The target is a DUF4864 domain-containing protein from Planktotalea.

Target sequence: MFIRFIATLTLLLTLSFSGVANAQDSAKPQITGTIQNQFDAFSTDDFEKAFTYASPFIKQLFGTHQNFGVMVSRSYPMVHRAEDVRFLELRTIAGSLYQKVQVRDANGQIHFLDYQMIQGENGWKINGVQLVKASGLSA

Starting minibinder sequence: MSVDVDDLSDEEINALFMILFQKAMELQRAKTRKKHKHHDDEVAKELKAIKKRMREVLKKMNQ

Here is the predicted structure of the unmutated complex.
């Protein structure tokens, strides 16, 4: 009797599904590493080093690492002395990458920050940081 | 809105900075999305005004 059925179908296809993973997923370790390096620099008041992770836009906005340091220490204390850093969802919004970050401040309060990330000539750069609402349970 | 920064408390100065910084980031995103649109000059002009205002606030905060 015939065994012809088996030999003809093994040829397909198995072309890999490499198109399923997107560049966003492969960039996340570099993005979160950049943000963590800036938190580490802030934790030792190394504002010159922290400023190197800022995008050209942020650098132009503040002018100097001294101005950058004064602003972070006065207006973003939860970034200046961030604790318990947790990297949450990385999303693309209107063509830009956003890394959500949870931090604990020096008073133990939880904050959520949204980091806009761009790829610069020398790695990923921070192009903006926004305080966002905590996930509200009730209004 | 032209608020005289010399009349603001330290807390008001910090709040004003955060508002201006948020606005600058919004305008930068809008500028990037509309790079090839006729609006680019108006967004860039507004962003320049916001940057100038932020420098005034930064100077006050450093005093």
């Amino acid at each position: 009797m015939f065994i012809r059925f088996i030999a003809t179908l093994t040829l397909l296809l198995t072309l890999s599904f490499s198109g399923v993973a997107n560049a966003q997923d492969s960039a996340k370790p570099q993005i979160t590493g950049t943000i963590q390096n800036q938190f580490d620099a802030f934790s030792t008041d190394d504002f010159e080093k922290a400023f190197t992770y800022a995008s050209p836009f942020i650098k132009q906005l503040f002018g100097t690492h001294q101005n950058f340091g004064v602003m972070v220490s006065r207006s973003y204390p939860m970034v200046h002395r961030a604790e318990d850093v947790r990297f949450l969802e990385l999303r693309t919004i209107a063509g830009s990458l956003y890394q959500k970050v949870q931090v604990r401040d020096a008073n133990g309060q939880i904050h959520f920050l949204d980091y806009q990330m761009i790829q610069g000539e020398n790695g990923w750069k921070i192009n903006g940081v926004q305080l966002v609402k905590a996930s509200g349970l009730s209004a | 809105m032209s608020v005289d920064v010399d009349d603001l408390s330290d807390e008001e100065i910090n709040a004003l900075f955060m508002i201006l910084f948020q606005k600058a980031m919004e305008l930068q995103r809008a500028k990037t999305r509309k790079k090839h649109k006729h609006h680019d000059d108006e967004v860039a002009k507004e962003l320049k005004a916001i940057k100038k205002r932020m420098r005034e606030v930064l100077k006050k905060m450093n005093q």

All structures and changes in binding described here are computed predictions, and none has been measured.

## Variant 1: R33K

Q: What does the binder replacement R33K do to binding?

A: Predicted binding is essentially unchanged. R33, on the binder's first helix, only grazes the target's A94, and lysine does the same while keeping the positive charge. The starting design remains the running best.

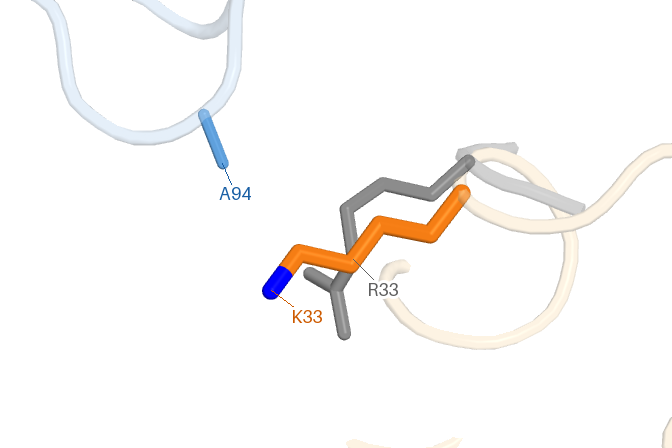
R33K beside target A94, with the old side chain in gray, the new one in orange and the target's residues in blue. Only one of the repeated predictions is pictured each time, with dashes for its possible hydrogen bonds; the text goes by what most predictions agree on, which may be fewer bonds.

## Variant 2: Q22Y

Q: Does Q22Y leave binding intact?

A: Yes, it is predicted to be much the same. Q22, in helix 1, hydrogen-bonds to the target's Q130. Tyrosine instead rests against Q130 and hydrogen-bonds to the backbone of target L131. The trade appears even and is not kept.

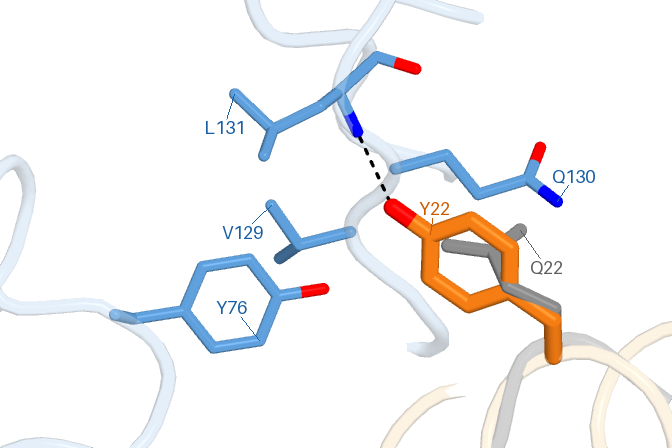
Q22Y with target Y76, V129, Q130 and L131.

## Variant 3: A24S and R33Q

Q: Do A24S and R33Q together make the association less stable?

A: No, modelled stability is about the same. In helix 1, serine sits against the target's L61 as alanine did, and glutamine brushes target A94 as arginine did. Serine is probably small enough to fit in alanine's place. Neither replacement is carried forward.

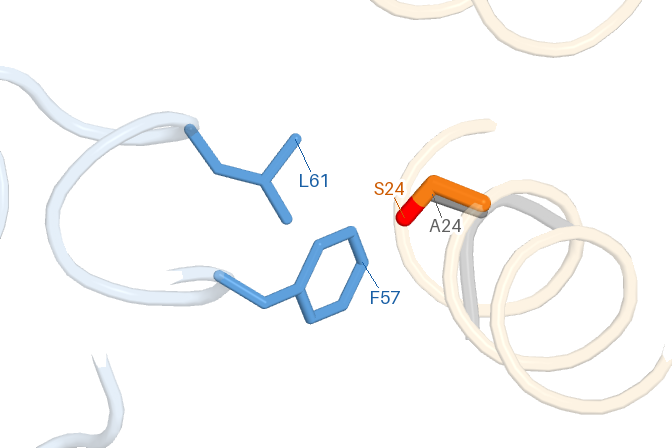
A24S with target F57 and L61.

## Variant 4: M61E

Q: Does binding get worse or better with M61E?

A: Much worse, by prediction. M61, in the binder's second helix, lies against the target's M71 and R74. Glutamate forms a salt bridge with R74 and touches target V70, but leaves M71. Elsewhere, binder M54 and L58 pick up target F62 and V70 respectively, while Q22 loses its hydrogen bond. The salt bridge probably cannot repay the cost of putting a charge where methionine covered nonpolar surface. M61 stays.

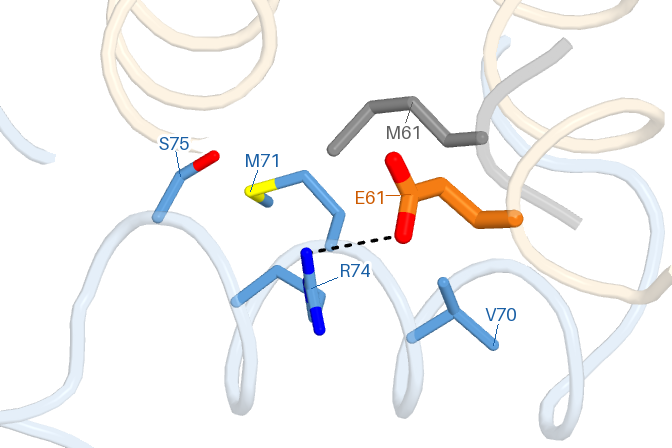
M61E with target V70, M71, R74 and S75.

## Variant 5: Q28K

Q: What effect does Q28K have on binding?

A: It impairs predicted binding. Glutamine and lysine at this helix 1 position both lean on the target's F57. Binder L47 also reaches F57 now, and binder R55 hydrogen-bonds to the backbone of target Q60 and L61. These gains do not explain the decline, though a charge may be poorly accommodated here. Q28 stays.

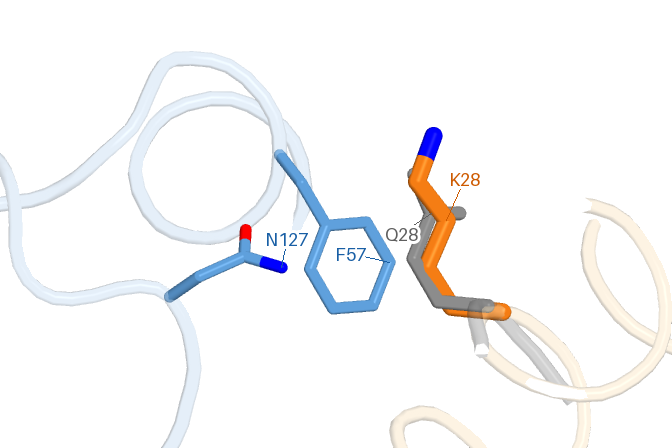
Q28K with target F57 and N127.

## Variant 6: N14T

Q: Does binding survive N14T?

A: Yes, it is expected to be essentially untouched. N14, in helix 1, has only glancing contact with the target's R74 and S75. Threonine settles against S75, while binder Q22 loses its bond to target Q130. With no net benefit, the running best keeps N14.

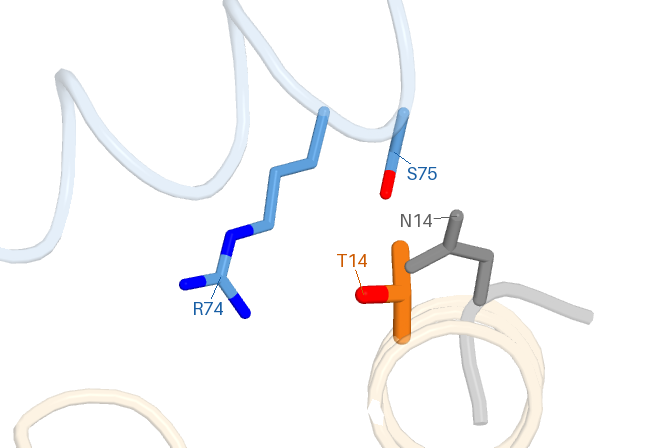
N14T with target R74 and S75.

## Variant 7: L58Y

Q: Does L58Y destabilize the complex?

A: No, computed stability hardly moves. L58, in helix 2, rests on the target's F62. Tyrosine keeps that contact and extends to target N67, while the Q22 hydrogen bond again disappears. There seems to be room for a ring but no reward for it, and L58 stays.

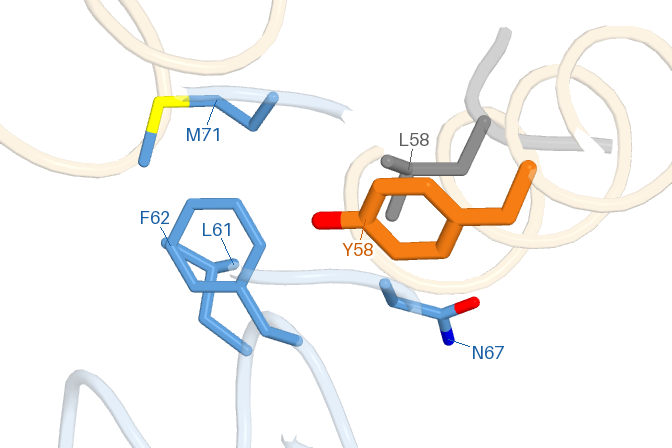
L58Y with target L61, F62, N67 and M71.

## Variant 8: F21Q

Q: Is binding worse or better with F21Q?

A: It is predicted to be far worse. F21, in helix 1, nestles among the target's I58, L61, F62 and Y76. The glutamine variant cannot be placed reliably on the target, so its contacts are unknown. A smaller, polar amide is probably a poor substitute for a ring in this hydrophobic pocket. F21 is retained.

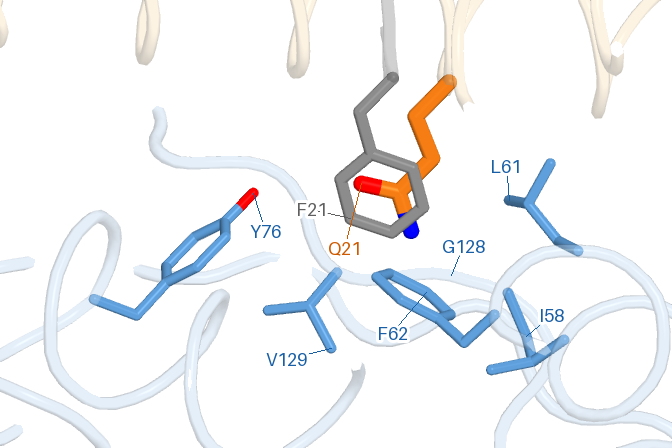
F21Q with target I58, L61, F62, Y76, G128 and V129.

## Variant 9: R29W

Q: How does R29W affect binding?

A: It weakens modelled binding. R29, in helix 1, lies against the target's Q116. Tryptophan spreads across target Y98, Q116, G128 and Q130 and hydrogen-bonds to Q116, while binder Q22 loses its bond to Q130. The bulky ring may crowd these strands, although the contacts alone do not show why it fares worse. It is not kept.

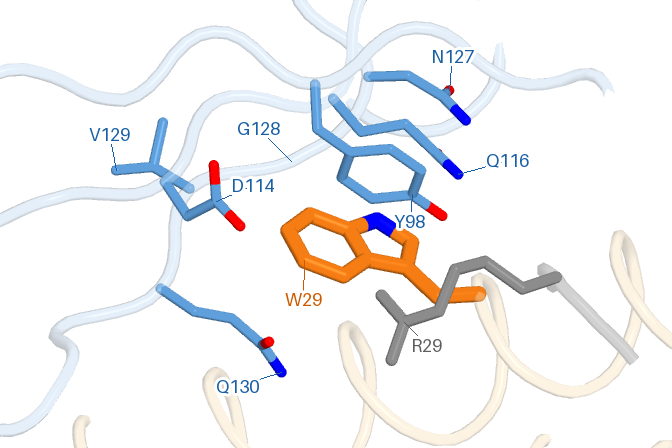
R29W with target Y98, D114, Q116, N127, G128, V129 and Q130.

## Variant 10: Q28S and M61E

Q: Do Q28S and M61E together preserve binding?

A: No, predicted binding is severely impaired. In the running best, Q28 meets the target's F57, and M61 meets its M71 and R74. The variant has no dependable modelled position on the target. M61E was already very damaging alone and could account for this, leaving the effect of Q28S unknown. Both are discarded.

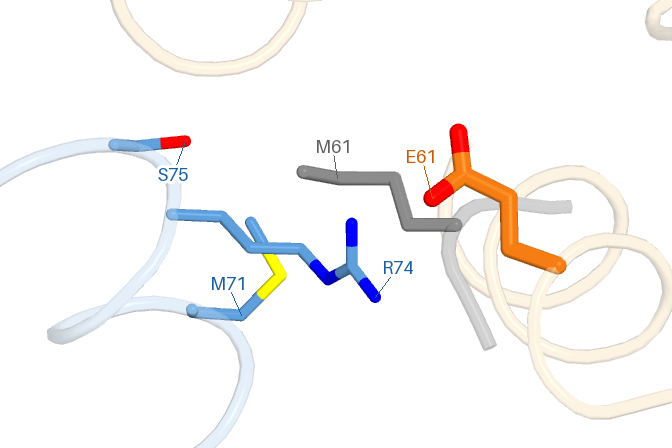
M61E with target M71, R74 and S75, shown with the variant laid onto the earlier design's pose.

## Variant 11: F17N

Q: Does F17N make the association less stable?

A: No, predicted stability is about the same. F17, in helix 1, contacts the target's F62 and M71, and asparagine keeps only M71. Meanwhile binder F21 reaches M71, binder M54 reaches F62, and N14 gains a backbone hydrogen bond with target S75, though the Q22 bond is lost. Neighbors seem to compensate for the missing ring. The running best is unchanged.

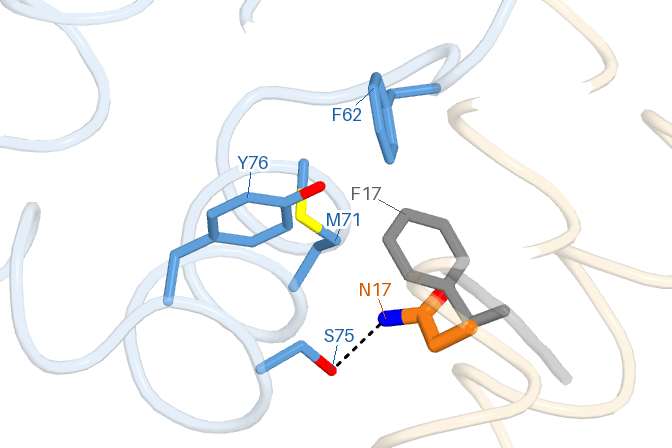
F17N with target F62, M71, S75 and Y76.

## Variant 12: M54W

Q: Does M54W make binding worse or better?

A: Far worse, according to the prediction. M54, in helix 2, rests on the target's L61. Tryptophan keeps that contact, adds target F62 and hydrogen-bonds to the L61 backbone. The new contacts do not account for the drop, but a large, rigid ring may fit badly where flexible methionine can adapt. M54 stays.

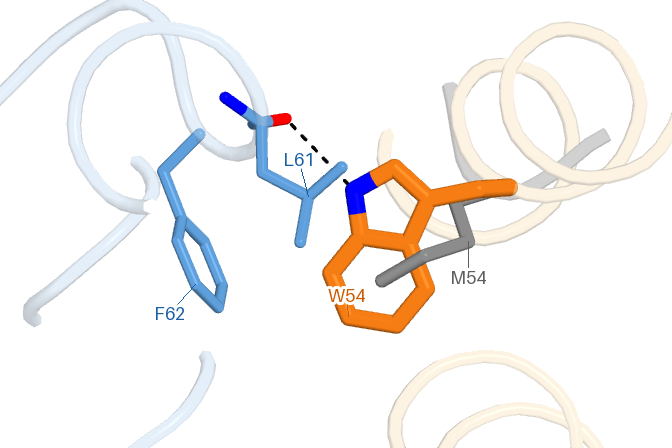
M54W with target L61 and F62.

## Variant 13: R29S

Q: What does R29S do to binding?

A: It leaves computed binding about where it was. Arginine lies against the target's Q116, whereas serine scarcely reaches it, and the Q22 hydrogen bond is lost too. Alongside R29W, this suggests that position 29 contributes little and tolerates shrinking better than a bulky ring. R29 is kept.

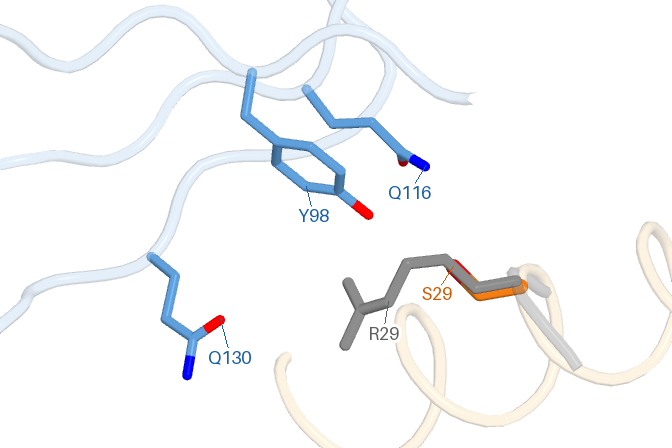
R29S with target Y98, Q116 and Q130.

## Variant 14: M18I

Q: Does M18I leave binding intact?

A: Yes, and it is predicted to improve it. Methionine and isoleucine at this helix 1 position both sit against the target's S75 and Y76, and binder N14 gains a backbone hydrogen bond with S75. The shorter, less flexible isoleucine may seat the helix more snugly. The new bond is unlikely to be the whole reason, since it also appeared with F17N. This variant becomes the running best.

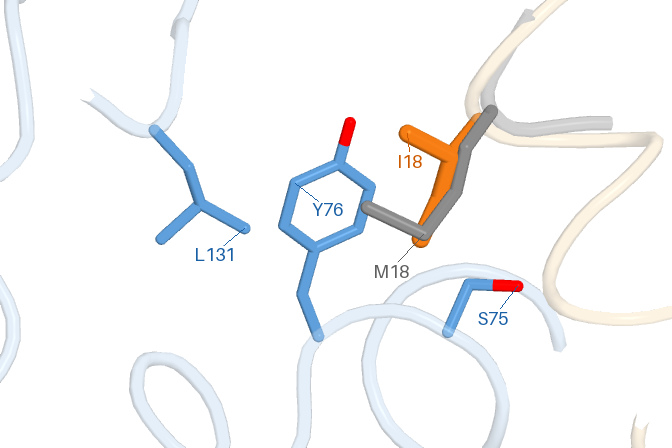
M18I with target S75, Y76 and L131.

## Variant 15: A24G

Q: Does A24G make the complex less stable?

A: Yes, the modelled association becomes much less stable. Alanine's methyl group presses on the target's L61, while glycine loses that contact and only skims target F57. Glycine also tends to destabilize helices. Since serine was tolerated, the position probably needs at least a small side chain. A24 stays.

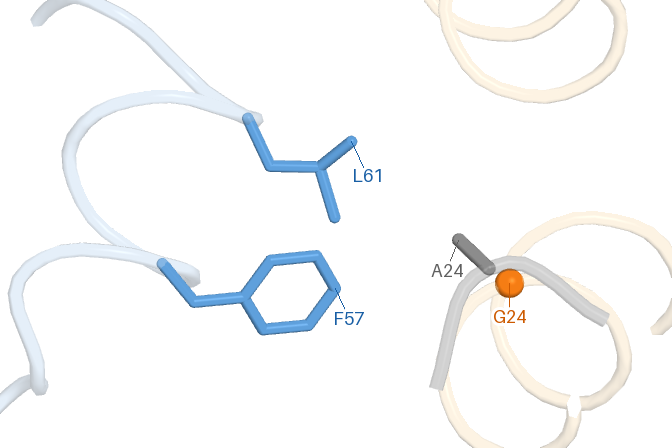
A24G with target F57 and L61.

## Variant 16: M25Q

Q: Does binding get worse or better with M25Q?

A: Better, the prediction says. M25, in helix 1, lies over G128 and V129 on a target strand. Glutamine keeps the G128 contact and hydrogen-bonds to the V129 backbone. An amide of similar length can plausibly satisfy an exposed backbone group that methionine merely covers. M25Q joins M18I in the running best.

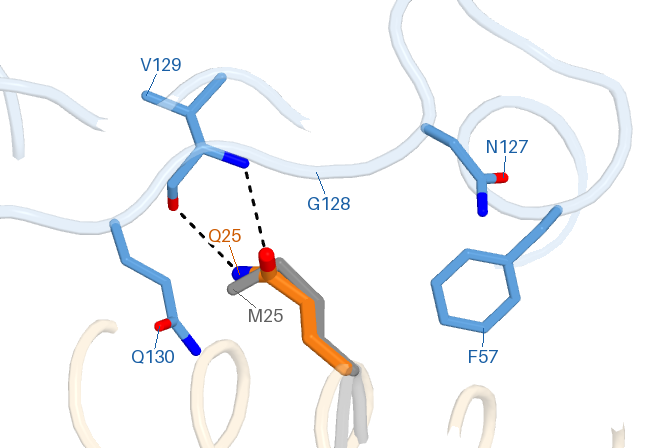
M25Q with target F57, N127, G128, V129 and Q130.

## Variant 17: Q28L and R33F

Q: What do Q28L and R33F together do to binding?

A: They sharply impair predicted binding. Leucine contacts the target's F57 as glutamine did, and phenylalanine rests on target A94, which arginine only brushed. These contacts offer no clear explanation. Neither replacement is tested alone, so the loss cannot be assigned to either, and both are dropped.

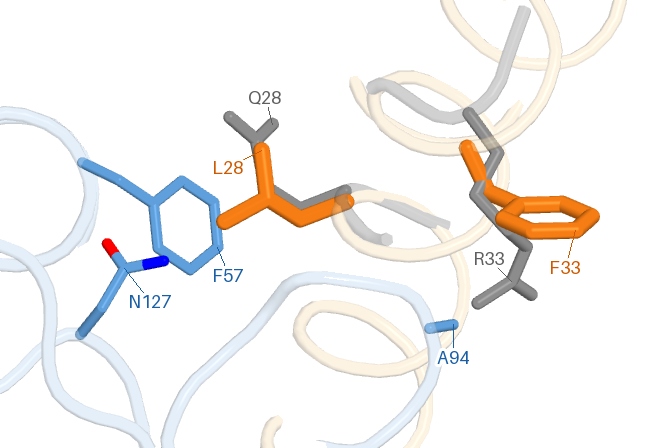
Q28L and R33F with target F57, A94 and N127.

## Variant 18: F17M and R33A

Q: Does binding hold up with F17M and R33A together?

A: Yes, and it is expected to strengthen. Phenylalanine at 17 touched the target's F62 and M71. Methionine touches its M71 and S75, while binder M54 takes up contact with F62. Alanine at 33 gives up the faint contact with target A94. A flexible chain at 17 may let its neighbors settle, but the gain can only be credited to the pair. Both enter the running best.

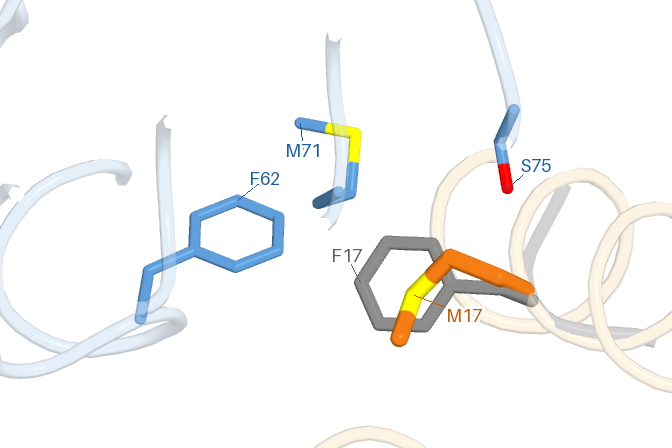
F17M with target F62, M71 and S75.

## Variant 19: D10E

Q: Does D10E make the association less stable?

A: No, computed stability is about the same. D10, in helix 1, forms a salt bridge with the target's R74, whereas the longer glutamate makes only slight contact with it. The bridge may be too exposed to solvent to contribute much. The running best keeps D10.

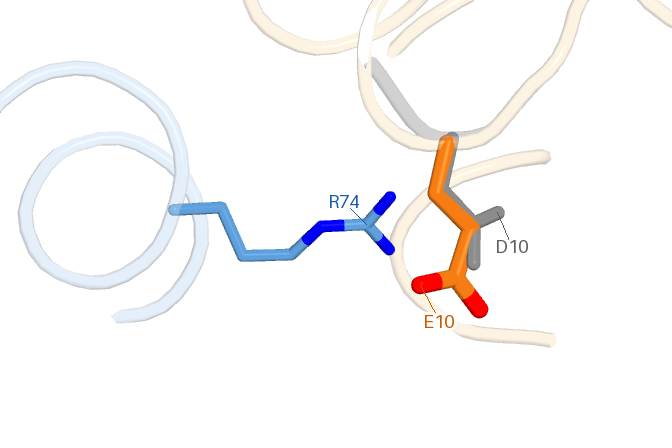
D10E with target R74.

## The final design

The overall best is variant 18, which carries F17M, M18I, M25Q and R33A. It is predicted to bind far better than the starting design, and its interface is modelled with confidence.

Final sequence: MSVDVDDLSDEEINALMIILFQKAQELQRAKTAKKHKHHDDEVAKELKAIKKRMREVLKKMNQ

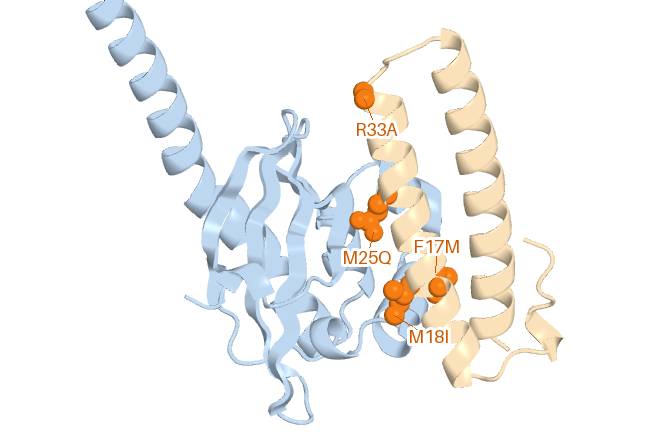
The whole final complex, with the target in pale blue, the binder in pale orange and the side chains that differ from the start as orange spheres.

## What this target wants

The predictions favor hydrophobic side chains of well-matched size against the target's helices. Binder F21 supplies an aromatic ring to the pocket of target I58, L61, F62 and Y76. Position 24 needs a small side chain against target L61, with alanine or serine serving. Methionine suits position 54, over target L61 and F62, and position 61, beside target V70 and R74. Leucine is enough at 58. Isoleucine is preferred to methionine at 18, against target S75 and Y76, and methionine at 17 is favored in combination with alanine at 33.

Around that core, the predictions favor glutamine at 25, bonded to the target's V129 backbone, and keeping glutamine at 28, beside target F57. Binder positions 10, 14, 22, 29 and 33 each tolerate some change.

The replacements to avoid, as modelled, are glutamine at 21, glycine at 24, glutamate at 61, lysine at 28, tryptophan at 29 or 54, and leucine at 28 paired with phenylalanine at 33. Several of these add contacts and still weaken predicted binding, so fit appears to matter more than how much of the target a side chain touches.